Q: The target is 6-phospho-3-hexuloisomerase from Erysipelotrichaceae: MNIKHFYRVVLDELHKAERSIDESAFSQLQTILRDSHHIYVTGKGRSGLVASTFANRLLHLGFSVSVLGEITSPHTSEQDSLIVISGSGKTETLIPIIKKAHKKDLKTVLITMNEKSEMSMFADLVIYIPGLSPKVLKKTEVQSIQPMGSLFEQTAFLFLDSFIIELMNELNIDENMMYLHHADLE

The starting design is a 66-residue minibinder: SEEEREARKARVLGLLKMILRHFAERLRRAGASDAEVRRRVREFIMDLAERNPDLTADEIERAVNQ

Co-folded model of the target and the binder:
């Protein structure tokens, strides 16, 4: 049984991934969230699960946010934003979504390991998260023994949770305030 | 620096404005009366002001209402 060994290997990969991340992109994300009347988040597969965890924490902080599988609402406005999580930046079901949001003047954010992708053409902000993907030809400094996009997904999850902690500290909102003021709302 | 402090204050007020507006909207969707919404929002503002020594309740309320 080598589970603890592989856990330490994953932690080492995450430590290396941290070095490639530009915090100024998260400052720009904060600005977009500040100006958003509603925040849509989306992704496919495990990246969609990461989007959902981020939406859940944003909701706890008091943001107006929902998870979007596809753009179906005629009620989106130019004061809304869309956050897309896609390791490849080429996920077929997500391309029409970010394209439509961009054409409707929503602020669009792409979280990806492929900064030069089809989706990046429609992103107002691209947040680079390193990882390995069979769909990305660019080789990063971060090597991984993990399958598919697992390192990207883990790194995105941890940085988005870290961003939530940064927001909590900046706003001086702790867990008790989150429960006190929003626990019975939905 | 003073410039950094004022920039942070502006960022925080902008974020609090959006959070408090959405809080009020969610209370209304849940069926809260106008009086209950005002009471709950004021309580949240007072908590925020108590924990943020660089902000006053008046500054937060002004940001929400602009």
């Amino acid at each position: 049984m080598n589970i603890k060994h592989f856990y330490r290997v994953v932690l080492d990969e995450l430590h290396k991934a941290e070095r490639s991340i530009d915090e100024s992109a998260f400052s720009q994300l904060q600005t977009i969230l500040r100006d958003s009347h509603h925040i849509y988040v989306t992704g496919k597969g495990r990246s969609g699960l990461v989007a959902s965890t981020f939406a859940n924490r944003l909701l706890h902080l008091g943001f107006s946010v929902s998870v979007l599988g596809e753009i179906t609402s005629p009620h989106t406005s130019e004061q809304d934003s869309l956050i897309v999580i896609s390791g490849s930046g080429k996920t077929e079901t997500l391309i029409p979504i970010i394209k439509k949001a961009h054409k409707k003047d929503l602020k669009t954010v792409l979280i990806t390991m492929n900064e030069k992708s089809e989706m990046s053409m429609f992103a107002d902000l691209v947040i680079y998260i390193p990882g390995l993907s069979p769909k990305v030809l660019k080789k990063t400094e971060v090597q991984s023994i993990q399958p598919m996009g697992s390192l990207f997904e883990q790194t995105a999850f941890l940085f988005l949770d870290s961003f939530i902690i940064e927001l909590m500290n900046e706003l001086n909102i702790d867990e008790n305030m989150m429960y006190l003021h929003h626990a019975d709302l939905e | 620096s003073e410039e950094e402090r004022e920039a942070r204050k502006a960022r925080v007020l902008g974020l609090l404005k959006m959070i408090l507006r959405h809080f009020a909207e969610r209370l209304r969707r849940a069926g809260a009366s106008d009086a209950e919404v005002r009471r709950r929002v004021r309580e949240f503002i007072m908590d925020l002001a108590e924990r943020n020594p660089d902000l006053t309740a008046d500054e937060i309320e002004r940001a929400v209402n602009q």

Where do they meet?

A: Binder helix 1 runs across target Q30, R34, H37 and G62 to S64, and also meets E170, L171 and L185. Binder helix 2 and the following loop lie against target L171 to D174, M177 and H181. These complexes are models, and every binding outcome is computed from them rather than measured.

Q: Binder E3, in helix 1, has no steady contact with the target. What is the verdict on E3A: tighter, looser or the same?

A: About the same, by prediction. Alanine makes no lasting contact either, which probably explains it. The starting design remains the parent sequence, the best so far, on which each candidate is built.

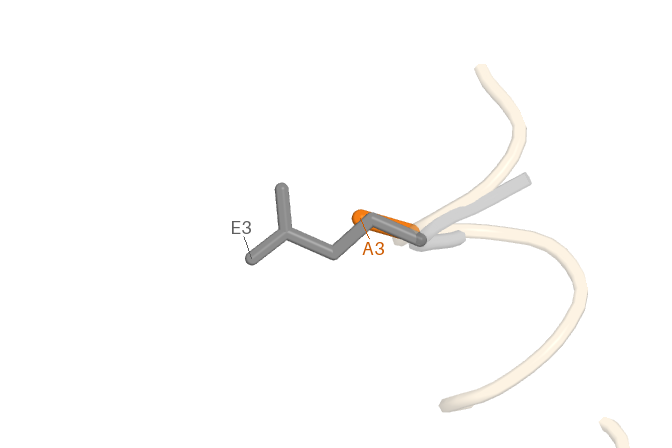
E3A, with the old side chain gray and the new one orange; target residues, blue in close-ups, are too distant to appear here. The close-ups each come from a single predicted structure, whose polar contacts are dashed; the text goes by what most predictions agree on, which may be fewer bonds.

Q: In helix 2, R51 forms a salt bridge with target D174, rests on M177 and makes a backbone hydrogen bond to N172. Is R51H worth synthesizing for tighter binding?

A: Probably not, as predicted binding looks unchanged, so R51 stays. Histidine keeps the N172 and M177 contacts but loses the salt bridge, while binder F44 and L48 leave M177. The bridge seems dispensable.

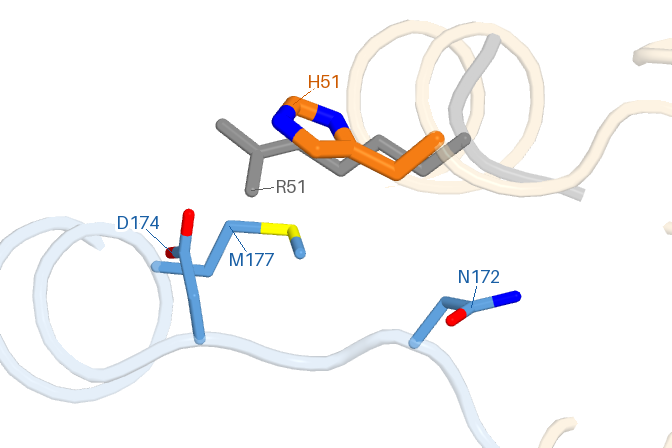
R51H beside target N172, D174 and M177.

Q: In helix 1, L16 touches target L171, and I19 touches target G62 and F63. How does L16W with I19F stack up against the parent sequence?

A: Far behind it in predicted binding, and it is discarded. Neither new ring can be placed reliably, so contacts offer no explanation. Two larger side chains might crowd this patch.

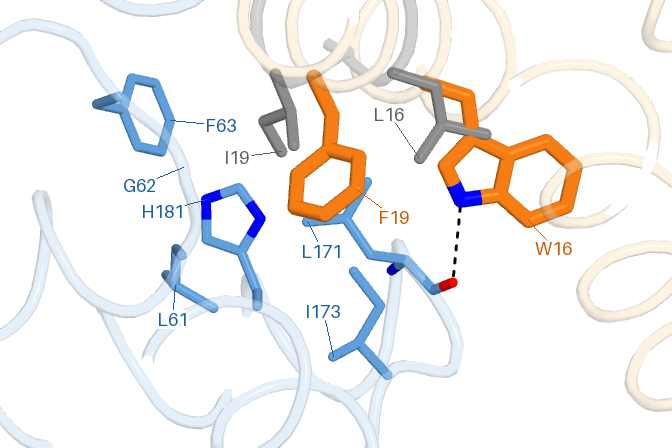
L16W and I19F among target L61, G62, F63, L171, I173 and H181.

Q: Binder L48 lies against target I173 and M177, while N52, in the binder's loop, hydrogen-bonds to target N172 and the L171 backbone. Is the effect of L48F with N52I positive, negative or null?

A: Negative for predicted affinity, so neither is kept. The new arrangement is uncertain. Isoleucine cannot make asparagine's side-chain hydrogen bonds, but phenylalanine's bulk could equally be responsible.

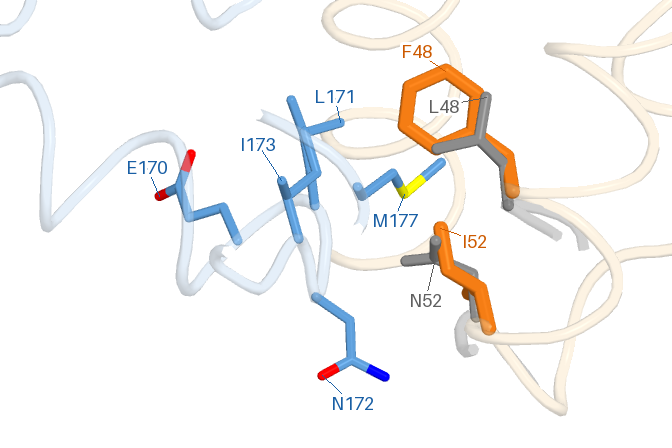
L48F and N52I near target E170 to I173 and M177.

Q: Binder L16 rests on target L171, and D47 in helix 2 hydrogen-bonds to target H181. Tighter, looser or the same with L16F and D47E?

A: Tighter, the models predict, and this becomes the parent sequence. F16 stays on L171, while E47 keeps the H181 bond and adds packing against target M177. Binder F23 and L27 lose target L185, and binder H22 loses its bond to target H37. Glutamate's longer reach or phenylalanine's broader surface may help, but their contributions cannot be separated.

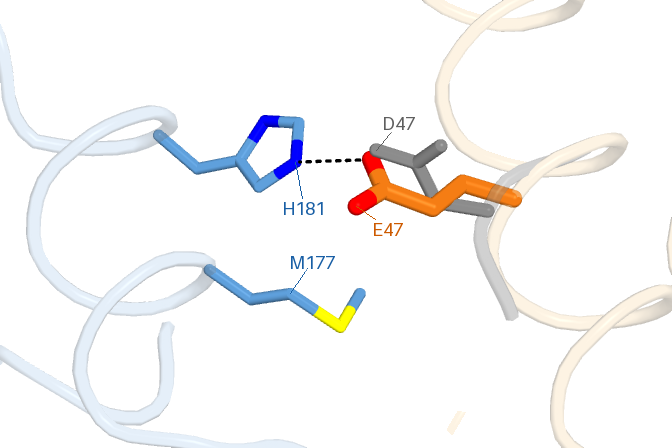
D47E with target M177 and H181.

Q: R21 in helix 1 now touches and hydrogen-bonds to target H37, and binder R51 still engages target N172, D174 and M177. Is a candidate with R21Y and R51N worth making?

A: No, it is expected to bind worse. Y21 finds no steady partner, and N51 keeps only the backbone bond. Binder F44 also leaves M177, though binder M18 and H22 gain contacts around target S36 and H37. Since R51H tolerates losing the salt bridge, the likelier costs are R21's contacts or position 51's packing.

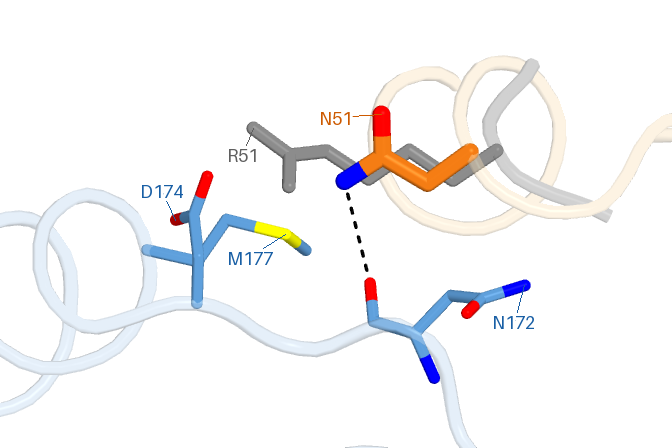
R51N next to target N172, D174 and M177.

Q: Binder F16 covers target L171, and binder L48 covers target I173 and M177. Where does F16S with L48F stand against the parent sequence?

A: Behind it in modelled binding. Serine only grazes L171, whereas F48 reaches all three target residues. Binder N52 loses its bond to target N172, and binder L27 regains target L185. Less hydrophobic cover at 16 is a plausible cause, though F48 may also disturb the nearby loop.

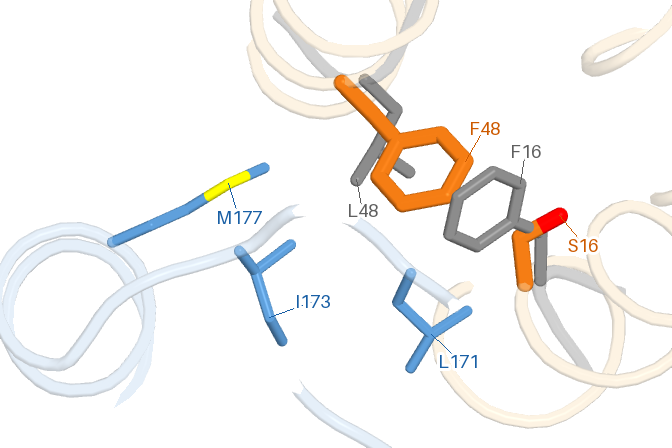
F16S and L48F around target L171, I173 and M177.

Q: In helix 1, M18 brushes target L33, R34 and S36, and R26 leans on target L185. What effect do M18I and R26A have together?

A: A negative one on computed affinity, so both are dropped. I18 meets target F63, and A26 still touches L185, now joined by binder F23 and L27. Binder R40 also reaches target D184. These added contacts do not explain the decline.

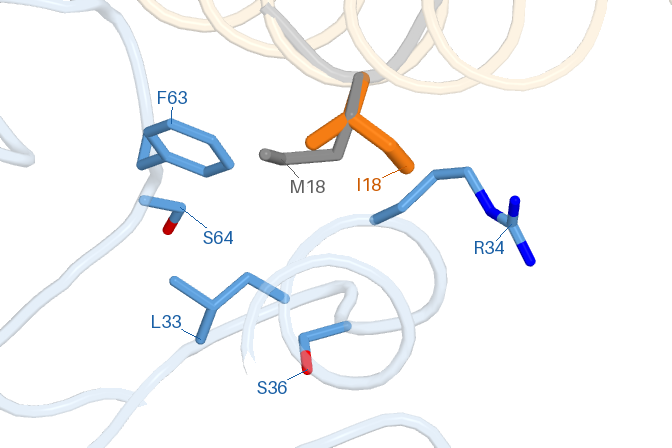
M18I amid target L33, R34, S36, F63 and S64.

Q: H22, also in helix 1, sits against target F63 and S64. What is the verdict on H22N?

A: Tighter predicted binding, and the change joins the parent sequence. Asparagine trades that packing for a hydrogen bond to the backbone of target G62. Its compact amide probably suits the backbone of this loop better than the histidine ring does.

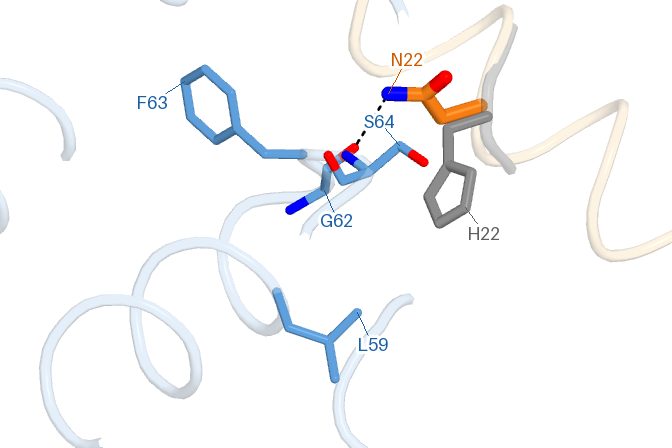
H22N facing target L59, G62, F63 and S64.

Q: R11 in helix 1 forms a salt bridge with target E170, and binder L48 still contacts target I173 and M177. Would R11V with L48S merit synthesis?

A: No, it is predicted to bind far worse. V11 touches target Q30 instead, and S48 makes only a backbone bond to target N172. Binder L15 loses target L171, and binder E47 loses its bond to target H181, despite some new packing along helix 1. Removing both a charge pair and a hydrophobic anchor probably hurts, in unknown proportions.

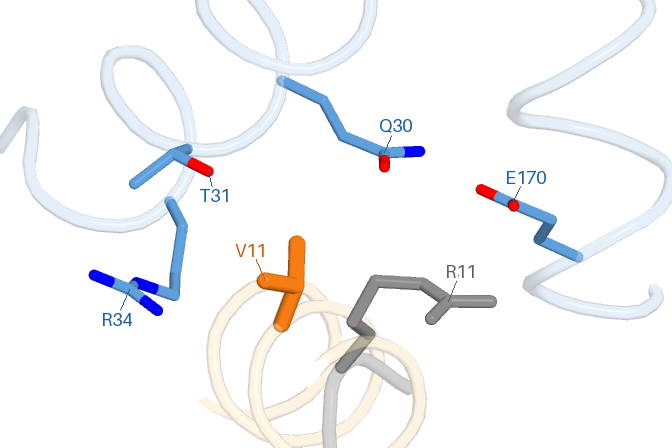
R11V near target Q30, T31, R34 and E170.

Q: Binder M18 now rests on target F63. How does M18P compare with the parent sequence?

A: It comes out ahead in predicted binding and takes its place. Proline contacts target R34 as well as F63. Binder I19 gains F63, and binder N22 adds a bond to the F63 backbone and packing on target S64, although binder F23 leaves target H181. Proline usually disrupts helices, but here it may reshape helix 1 enough to seat its neighbors better.

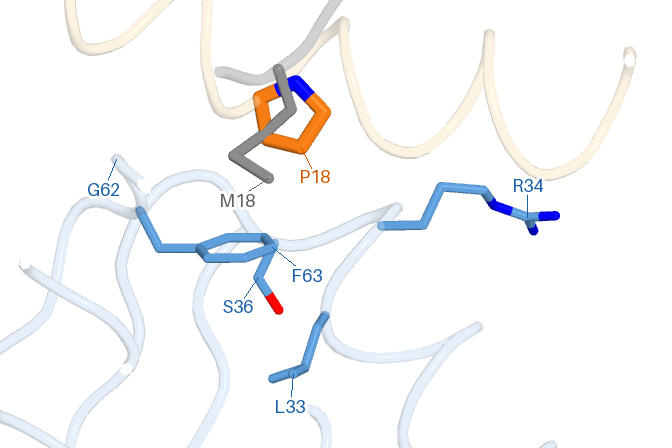
M18P with target L33, R34, S36, G62 and F63.

Q: F44 in helix 2 lies across target M177 and H181. Is F44D positive, negative or null for affinity?

A: Negative in the predictions, so F44 stays. Aspartate hydrogen-bonds to H181 but gives up the ring's packing. A small charged group is probably a poor partner for nonpolar methionine.

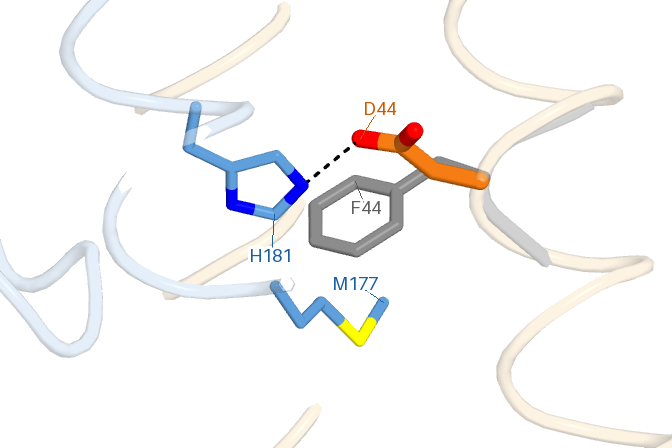
F44D beside target M177 and H181.

Q: E25 in helix 1 has no consistent partner on the target. Does E25D tighten or loosen binding?

A: Neither, by prediction, and the parent sequence stands. Aspartate keeps the charge and also stays out of contact, so the target presumably sees little difference.

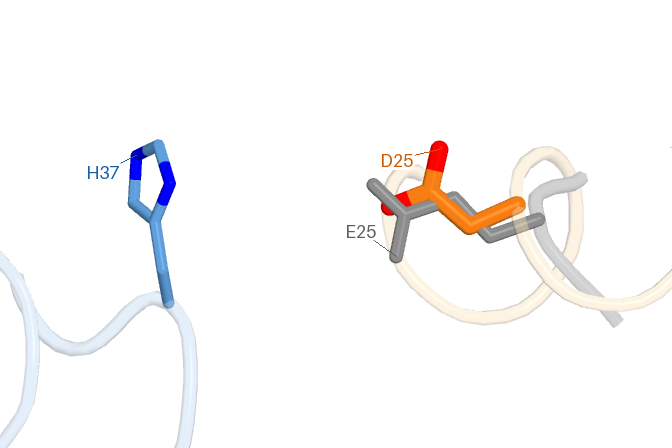
E25D with target H37.

Q: Binder P18 touches target R34 and F63. Is P18L worth synthesizing?

A: No, weaker binding is expected, so proline stays. Leucine touches the same two residues, but binder I19 and N22 lose the contacts they gain with proline, and new packing by binder L15, F23 and R40 apparently fails to compensate. This supports the idea that proline acts through its neighbors.

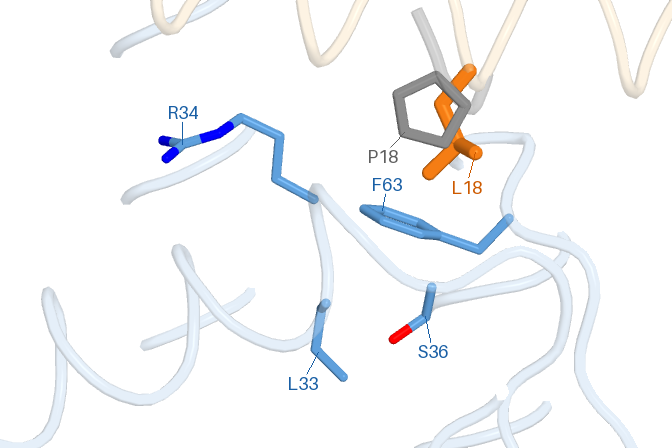
P18L against target L33, R34, S36 and F63.

Q: Binder I19 sits on target G62 and F63, and binder R26 now hydrogen-bonds to the backbone of target H181. How does I19L with R26H stack up?

A: Far behind the parent sequence in predicted binding. L19 keeps both partners, while H26 loses the bond and touches target L185. Binder P18 leaves F63, and binder N22 loses its F63 bond and its contact with target S64. Either leucine's different branching or the missing arginine could unseat the helix.

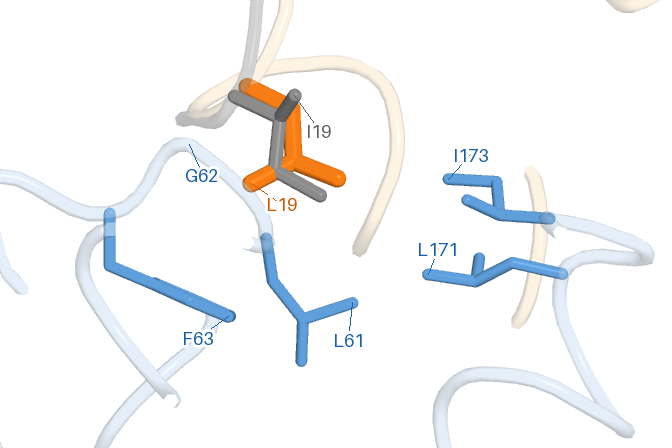
I19L among target L61, G62, F63, L171 and I173.

Q: Which design is best overall?

A: The one carrying L16F, M18P, H22N and D47E, which has a confidently modelled interface and is predicted to bind far better than the start: SEEEREARKARVLGLFKPILRNFAERLRRAGASDAEVRRRVREFIMELAERNPDLTADEIERAVNQ

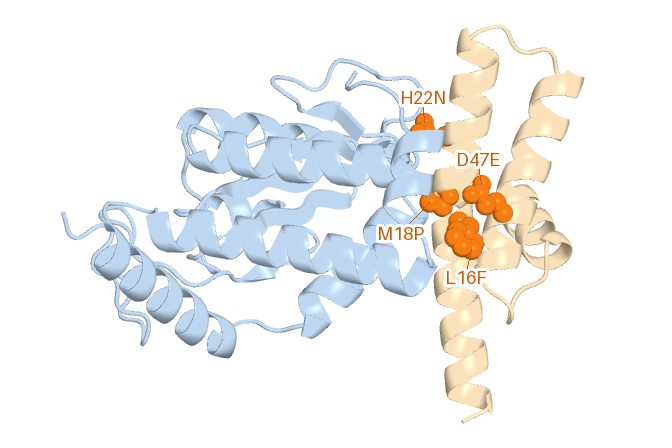
The final complex, with the target pale blue, the binder pale orange and side chains that differ from the start as orange spheres.

Q: What does this target want from a binder?

A: The predictions favor hydrophobic packing from both helices. In helix 1, L15 and F16 cover target L171, and I19 covers target G62 and F63. In helix 2, F44 and L48 cover target I173, M177 and H181. The clearest single gains come from proline at binder position 18 and asparagine at 22, whose small polar side chain suits the target's loop backbone.

Around that core, the favored design has polar links from binder R8 and R11 to target E170, from binder R26 and E47 to target H181, and from binder R51 and N52 to target N172 and L171. Binder positions 3 and 25 tolerate the changes tried, and 51 accepts histidine.

The predictions argue against aspartate at 44 and against replacing P18 with leucine. Less certainly, because these changes come in pairs, they also disfavor serine or tryptophan at 16, serine or phenylalanine at 48, and replacing I19 or the binder's arginines at 11, 21 and 26.